Researcher: The target is the ribonuclease VapC from Deinococcus: MIRLLLDTDTISLAVRGEGAVRRHLAATPLTELAVSSVTLMELEFGLSLKPARRAAVEAALSLWLPQVTVLDYGPQDALITAHIRVALRQQGQPTQPYDLLNAGMALARGLMLVTHNTREYERVDGLRLADWMGDTI

The starting binder is a nanobody, numbered sequentially along its chain: EVQLVESGGGLVQPGGSLRLSCAASGFTLREYNMSWVRQAPGKGLEWVSYISAFLSLINYADSVKGRFTISRDNSKNTLYLQMNSLRAEDTASYYCARSKNGIRNFDVWGQGTLVTVSS

In silico complex, binder last:
């Protein structure tokens, strides 16, 4: 069943072959992986900014990304995202709301967020994190 | 009513070519992940190819890579499979399938079109 939510940076690192990311991807059943519709928007945005890279990136993604579950950002994800945003603001650490959408989804759905940007998310209470750049979950 | 209808199957000699069509009605084909799946006589289902809604990402089974080409024409709401260099082992009923999410949860299937590759 779905267990892990991959963020955009993790996907980009997989395409570039950085760190242990490809090993984690190969070792993880694709049925356990999800990406959000927010991450899809970010992927298209990045490809549109660098069109010379599009063909190579799409070739790499075509090997696995369509087999991964896409999660639509919904009302419960939004409610949890709002709570996270309030909590961080009250701690004096407001973050761009955009960056919190995947965190809200992961928390609302009991998923582990796979990200290399763990410093941004470690302050979110109850959010489980993994960084596939290293060999450690 | 959501429907997929395959056509273009038939009898062809080894080395020959066929183009299969899959006409979609009741939904916009480009908004879904679309697959070709085949079933050889007396065998299980074998995935052949997909084209994703997001980024139009394409992949093929190793057995058909380099010989088959998936495509779609959004103006005709139609999916295609161009099959070249056909072999006897390509003999099967070919189905197009729509998936809601990923390529494992096919919610709409066509009735299939038979391709026979024989001397």
């Amino acid at each position: 069943m779905i267990r892990l939510l991959l963020d955009t940076d993790t996907i980009s690192l997989a395409v570039r072959g950085e760190g242990a990311v490809r090993r984690h991807l190969a070792a993880t059943p694709l049925t356990e992986l999800a990406v959000s519709s927010v991450t899809l928007m970010e992927l298209e945005f990045g490809l549109s900014l660098k069109p010379a890279r599009r063909a190579a990136v799409e070739a790499a993604l075509s090997l696995w990304l369509p087999q991964v579950t896409v999660l639509d950002y919904g009302p419960q994800d939004a409610l949890i995202t709002a709570h996270i945003r309030v909590a961080l603001r009250q701690q004096g650490q407001p973050t761009q709301p955009y960056d919190l959408l995947n965190a809200g989804m992961a928390l609302a759905r009991g998923l582990m967020l796979v990200t290399h940007n763990t410093r941004e998310y470690e302050r979110v209470d109850g959010l489980r994190l993994a960084d596939w750049m290293g060999d450690t979950i | 009513e959501v429907q997929l209808v395959e056509s273009g199957g038939g009898l062809v000699q080894p080395g020959g070519s066929l183009r299969l069509s899959c006409a979609a009605s009741g939904f916009t084909l480009r908004e879904y992940n679309m697959s070709w799946v085949r079933q050889a006589p007396g065998k299980g289902l074998e995935w052949v190819s997909y084209i994703s809604a997001f980024l139009s990402l394409i992949n093929y089974a190793d057995s058909v890579k380099g010989r088959f080409t998936i495509s779609r024409d959004n103006s005709k709401n139609t999916l295609y499979l161009q099959m070249n260099s056909l072999r006897a082992e390509d003999t099967a009923s070919y189905y197009c399938a729509r998936s809601k999410n990923g390529i494992r949860n096919f919610d709409v299937w066509g009735q299939g079109t038979l391709v026979t590759v024989s001397s």

How does it sit?

Modeller: The structures, and every verdict on whether binding rises, falls or holds, come from computation rather than measurement. The binder's CDR2 loop lies against the target's helices, with Phe54, Leu55 and Leu57 on a leucine-rich surface and Tyr50 and Ser52 against target Pro66. In CDR3, Asn101 hydrogen-bonds to the backbone of target Val70, while Ile103 and Arg104 meet target Gln67 and Thr31, respectively.

Researcher: The first round changes binder Asn59 to Phe. The asparagine only grazes target Ser62 and Leu63. What happens?

Modeller: The mutation is predicted to diminish binding sharply. No reliable pose emerges, so I can only infer that a bulky ring fits poorly beside this helix.

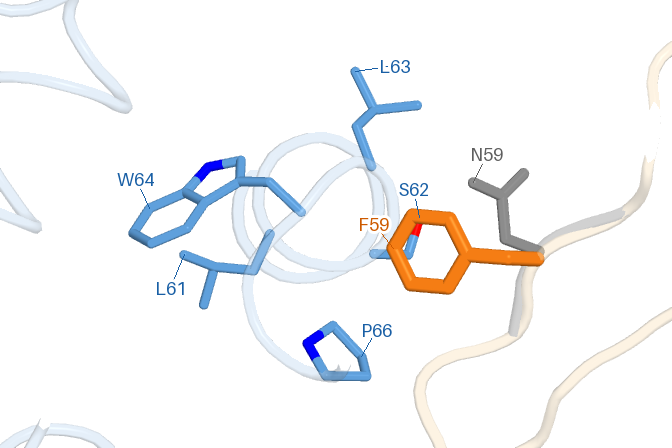
Asn59 to Phe, overlaid on the earlier pose near target Ser62 and Leu63, with the old side chain gray, the new one orange and target residues blue. The close-ups each come from a single predicted structure, whose polar contacts are dashed; the text goes by what most predictions agree on, which may be fewer bonds.

Researcher: What about binder Phe54 to Glu? The ring rests on target Leu40, Leu43 and Glu44.

Modeller: That variant is far less likely to bind, by the model, and cannot be placed with confidence. Glutamate would bring a negative charge against the target's leucines and Glu44, probably losing hydrophobic packing and adding repulsion.

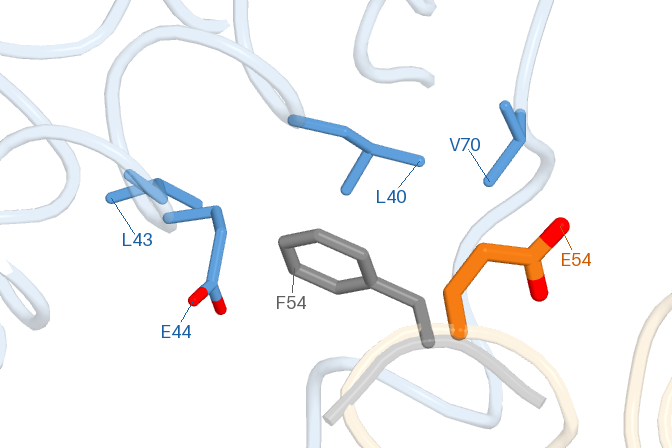
Phe54 to Glu, with target Leu40, Leu43 and Glu44.

Researcher: Next come binder Tyr50 to Phe, Phe54 to Pro, Leu57 to Arg and Gly102 to Asn. Tyr50 hydrogen-bonds to the backbone of target Ser62, Phe54 covers the leucines, Leu57 spans target Glu58, Leu61, Ser62, Leu65 and Pro66, and Gly102 brushes target Pro66 and Val68.

Modeller: Together they are expected to reduce affinity greatly, and no dependable pose remains. Removing a hydroxyl, losing a ring and putting charge on a greasy patch could each hurt, but their effects cannot be separated.

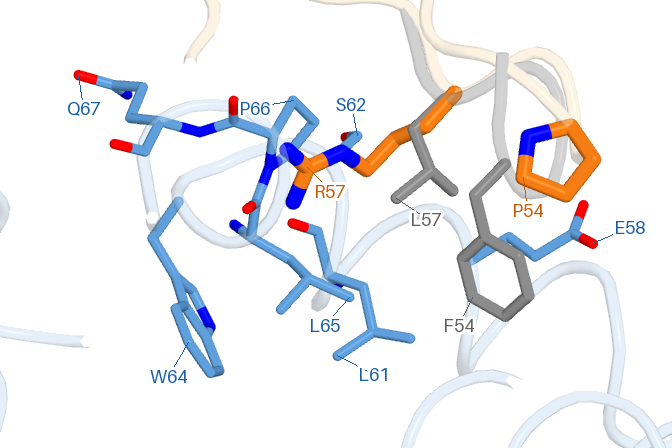
Leu57 to Arg and Phe54 to Pro, overlaid on the earlier pose near target Glu58, Leu61 and Leu65.

Researcher: And binder Arg104 to Gln, where the arginine leans on target Thr31?

Modeller: This is predicted to boost binding, and the variant becomes the parent, the design that further mutations build on. Gln104 still meets target Thr31, while binder Phe54 loses contact with target Glu44. Those contacts do not explain the gain.

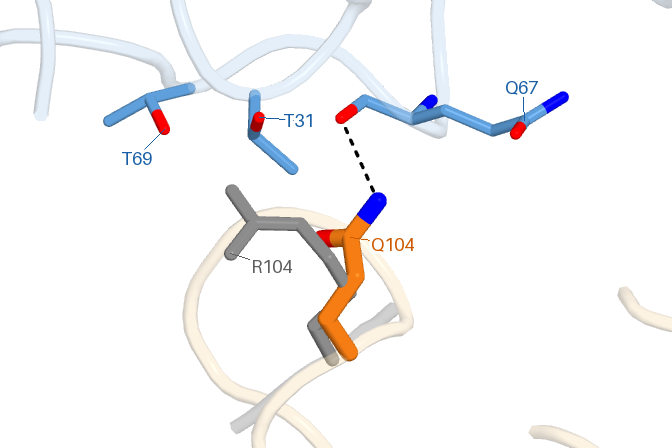
Arg104 to Gln, with target Thr31, Gln67 and Thr69.

Researcher: Binder Ile103 lies against target Gln67. How does Ile103 to Pro fare?

Modeller: By the model, binding becomes much less likely. Proline keeps that contact, but CDR2 shifts: Ser52 leaves target Pro66, Phe54 leaves target Leu43 and Leu65, and Leu55 picks up target Leu43 and Glu44. Proline restricts the backbone, and among these particular neighbours it may tilt the binder.

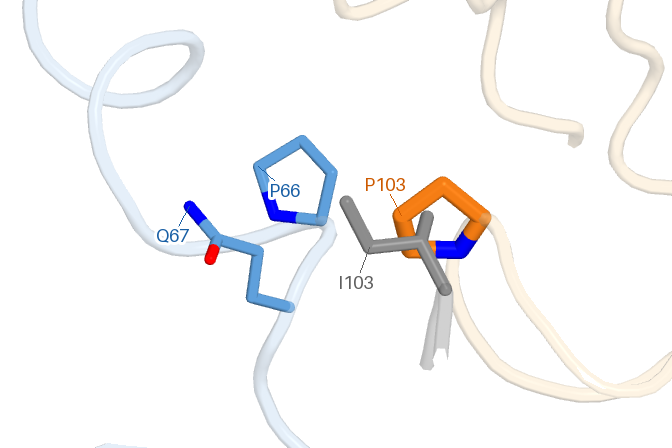
Ile103 to Pro, with target Pro66 and Gln67.

Researcher: What of binder Ile58 to Thr? The isoleucine's backbone hydrogen-bonds to target Ser62.

Modeller: Expected affinity is about the same, so the parent stays. Thr58 only skims target Ser62, which suggests that this hydrogen bond is not decisive.

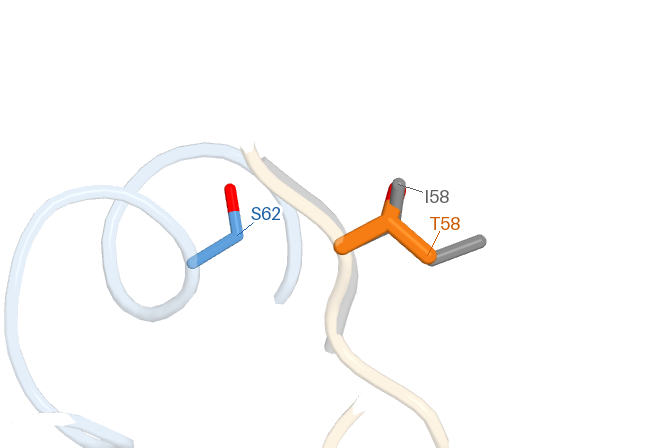
Ile58 to Thr, beside target Ser62.

Researcher: Suppose binder Ile103, still on target Gln67, changes to Phe.

Modeller: Ile103 to Phe is predicted to diminish binding. The ring reaches target Pro66 as well as Gln67, but binder Leu55 loses target Glu58. Extra bulk in CDR3 may disturb the seating of CDR2.

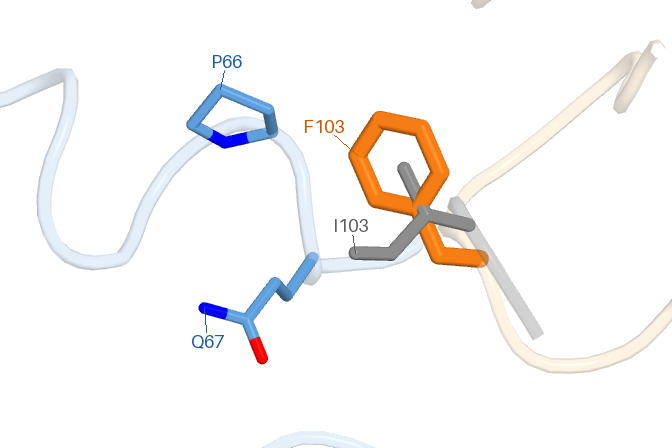
Ile103 to Phe, with target Pro66 and Gln67.

Researcher: This round combines binder Ile58 to Thr, Gly102 to Gln, Ile103 to Pro and Asn105 to Leu. Beforehand, Ile58 bonds to target Ser62, Gly102 grazes target Pro66 through Val68, Ile103 meets target Gln67, and Asn105 has no lasting contact.

Modeller: The combination is expected to enhance affinity, and all four mutations enter the parent. Pro103 lies across target Pro66, Gln67 and Val68. Binder Asn101 gives up packing against target Thr69 but gains a backbone-to-backbone hydrogen bond with target Val70 and a hydrogen bond to target Asp72. Thr58 keeps its backbone bond, Gln102 brushes target Thr69, and Leu105 finds no steady partner. Since proline alone fared badly, its companions may let it hold CDR3 in a shape that suits the target's strand. No single mutation can take the credit.

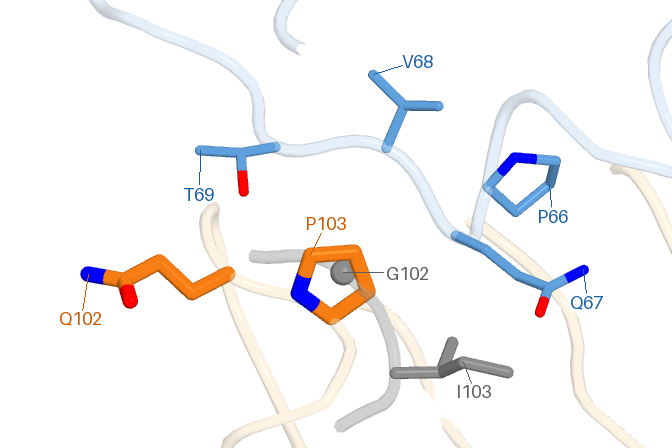
Ile103 to Pro and Gly102 to Gln, with target Pro66, Gln67, Val68 and Thr69.

Researcher: Now binder Thr58 to Ile, Gln102 to Gly, Pro103 to Met and Gln104 to Arg. The first three sit as you just described, and Gln104 lightly touches target Thr31 and Gln67.

Modeller: This variant is less likely to bind, by the model. Ile58 keeps the backbone bond and Arg104 rests on target Thr31, but Met103 misses target Val68 and binder Asn101 loses its new hydrogen bonds. That supports the idea that the loop's shape positions Asn101.

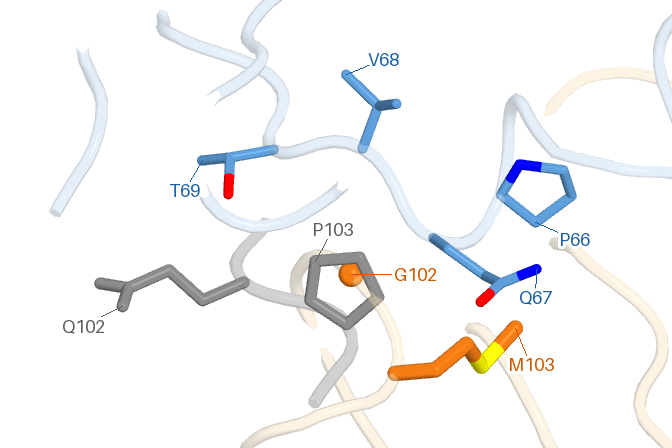
Pro103 to Met and Gln102 to Gly, with target Pro66 through Thr69.

Researcher: Take binder Tyr50 to His, Ser52 to Thr, Leu55 to Phe and Asn59 to Gly. Tyr50 bonds to target Ser62 and touches Pro66 and Gln67. Ser52 meets target Pro66, Leu55 meets target Leu47 and Glu58, and Asn59 skims target Ser62 and Leu63.

Modeller: Predicted binding hardly changes, and the parent is kept. His50 and Thr52 touch target Pro66, and Gly59 has no steady contact. Phe55 spreads over target Leu43, Glu44, Leu47, Leu61 and Leu65, while binder Phe54 trades target Leu43 and Leu65 for Glu44. The rings may simply be competing for the same surface.

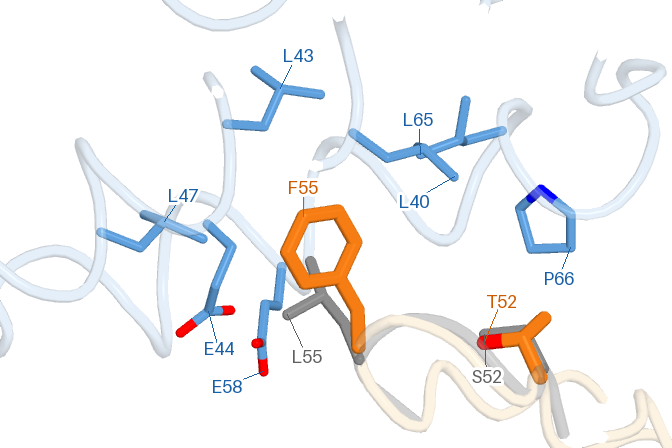
Leu55 to Phe and Ser52 to Thr, with target Leu43, Leu47, Leu65 and Pro66.

Researcher: What does binder Gln104 to Glu do, given the glutamine's light touch on target Thr31 and Gln67?

Modeller: It is expected to reduce affinity steeply, with no trustworthy pose. The side chains are nearly the same shape, so the negative charge is the likely cause, though the contacts reveal no repelling partner.

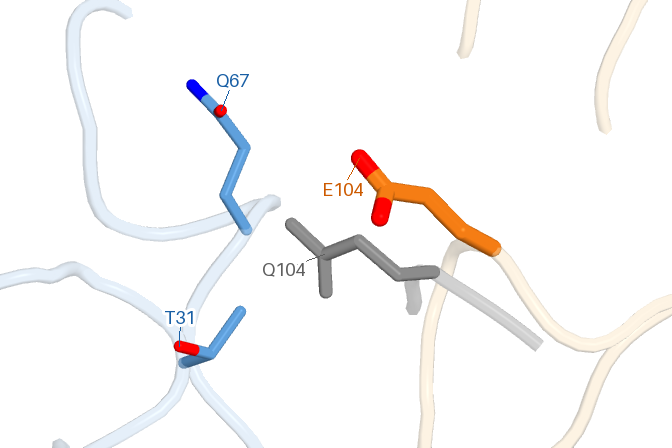
Gln104 to Glu, with target Thr31 and Gln67.

Researcher: Then come binder Phe54 to Val, Leu55 to Tyr, Leu57 to Phe and Asn101 to Phe. The first three cover the target's helical leucines, and Asn101 bonds to target Val70 and Asp72.

Modeller: The model makes this design far less likely to bind and gives it no convincing placement. Phenylalanine cannot supply asparagine's side-chain hydrogen bonds, and the resized CDR2 residues may fit badly, but the blame cannot be divided.

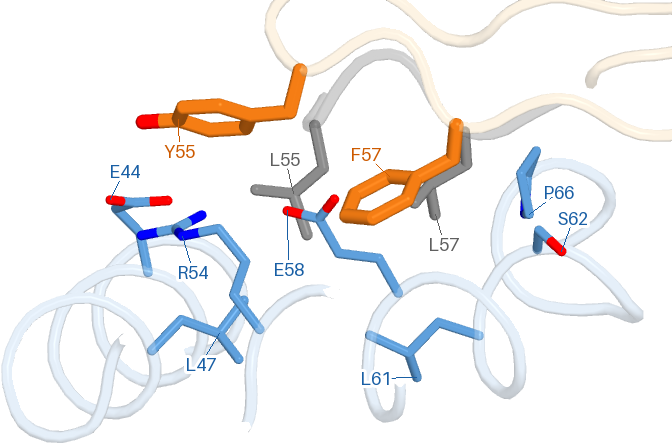
Leu57 to Phe and Leu55 to Tyr, overlaid on the earlier pose near target Leu47, Glu58 and Leu61.

Researcher: How about binder Leu55 to Met alone? The leucine contacts target Leu47 and Glu58.

Modeller: It is predicted to leave binding about level, and is not carried forward. Met55 keeps target Leu47 and exchanges Glu58 for Leu43 and Glu44, apparently an even trade for a flexible hydrophobic side chain.

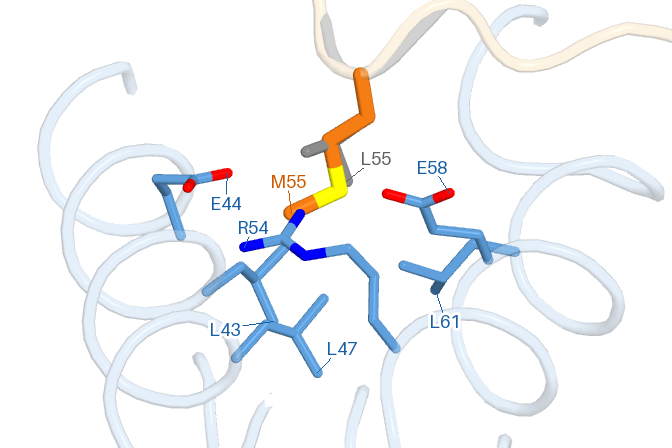
Leu55 to Met, with target Leu43, Glu44, Leu47 and Glu58.

Researcher: And binder Gln104 to Arg by itself, where glutamine grazes target Thr31 and Gln67?

Modeller: Affinity is expected to hold roughly steady, so glutamine stays. Arginine makes the same faint contacts, and binder Asn59 gains a hydrogen bond to the backbone of target Ser62. Glutamine's earlier advantage seems to depend on the surrounding loop.

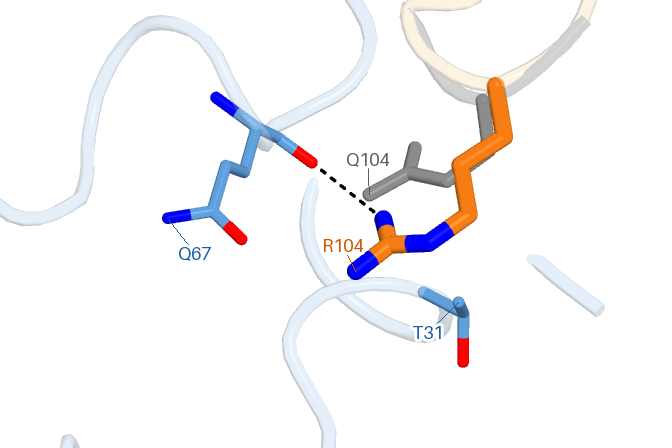
Gln104 to Arg, with target Thr31 and Gln67.

Researcher: Binder Tyr50 bonds to the backbone of target Ser62 and lies against target Pro66 and Gln67. What follows from Tyr50 to Ile?

Modeller: The mutation is predicted to boost binding and joins the parent. Ile50 keeps only target Pro66, and binder Leu55 loses target Leu47. However, binder Asn59 gains a hydrogen bond to the backbone of target Leu63, and binder Gln104 settles onto target Thr31. The smaller side chain may let other residues approach more closely.

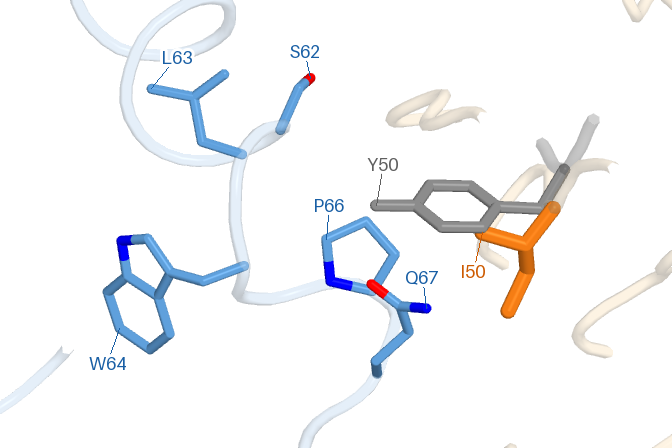
Tyr50 to Ile, with target Ser62, Leu63, Pro66 and Gln67.

Researcher: What about binder Phe54 to Met? The ring now sits on target Leu40, Leu43 and Leu65.

Modeller: That is expected to reduce affinity, so phenylalanine remains. Met54 retains only target Leu40, while binder Leu55 adds target Glu44. A slender chain probably cannot bridge the leucines as a broad ring does.

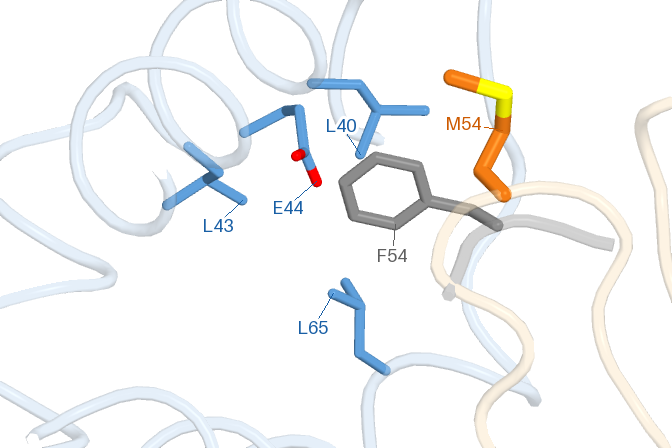
Phe54 to Met, with target Leu40, Leu43, Glu44 and Leu65.

Researcher: Which design comes out best overall?

Modeller: The current parent: EVQLVESGGGLVQPGGSLRLSCAASGFTLREYNMSWVRQAPGKGLEWVSIISAFLSLTNYADSVKGRFTISRDNSKNTLYLQMNSLRAEDTASYYCARSKNQPQLFDVWGQGTLVTVSS

It carries Tyr50 to Ile, Ile58 to Thr, Gly102 to Gln, Ile103 to Pro, Arg104 to Gln and Asn105 to Leu. By the model, it is far more likely to bind than the starting design, and its interface is predicted with confidence.

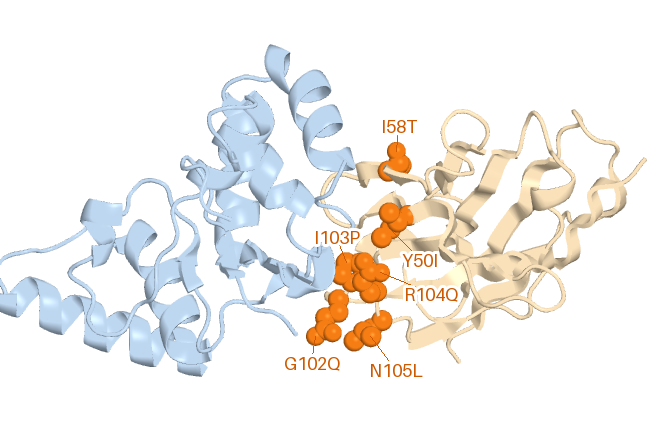
The whole final complex, with the target pale blue, the binder pale orange and side chains that differ from the start as orange spheres.

Researcher: So what does this target want from a binder?

Modeller: The predictions favor hydrophobic cover for its helices and hydrogen bonds along its strand. In CDR2, that means an aromatic ring at 54 across target Leu40, Leu43 and Leu65, and probably leucine at 57 on target Leu61 and Leu65, though 57 is never changed alone. A compact hydrophobic residue suits position 50 against target Pro66, with a small polar asparagine at 59 bonding to the backbone of target Ser62 and Leu63. Position 55 is more tolerant.

In CDR3, they favor Asn101 bonded to target Val70 and Asp72, and Pro103 across target Pro66 through Val68, provided the proline comes with its companion mutations. Glutamine or arginine then serves at 104, near target Thr31. They argue against negative charge at binder positions 54 and 104, giving up the ring at 54, and adding a bulky ring at 59 or 103.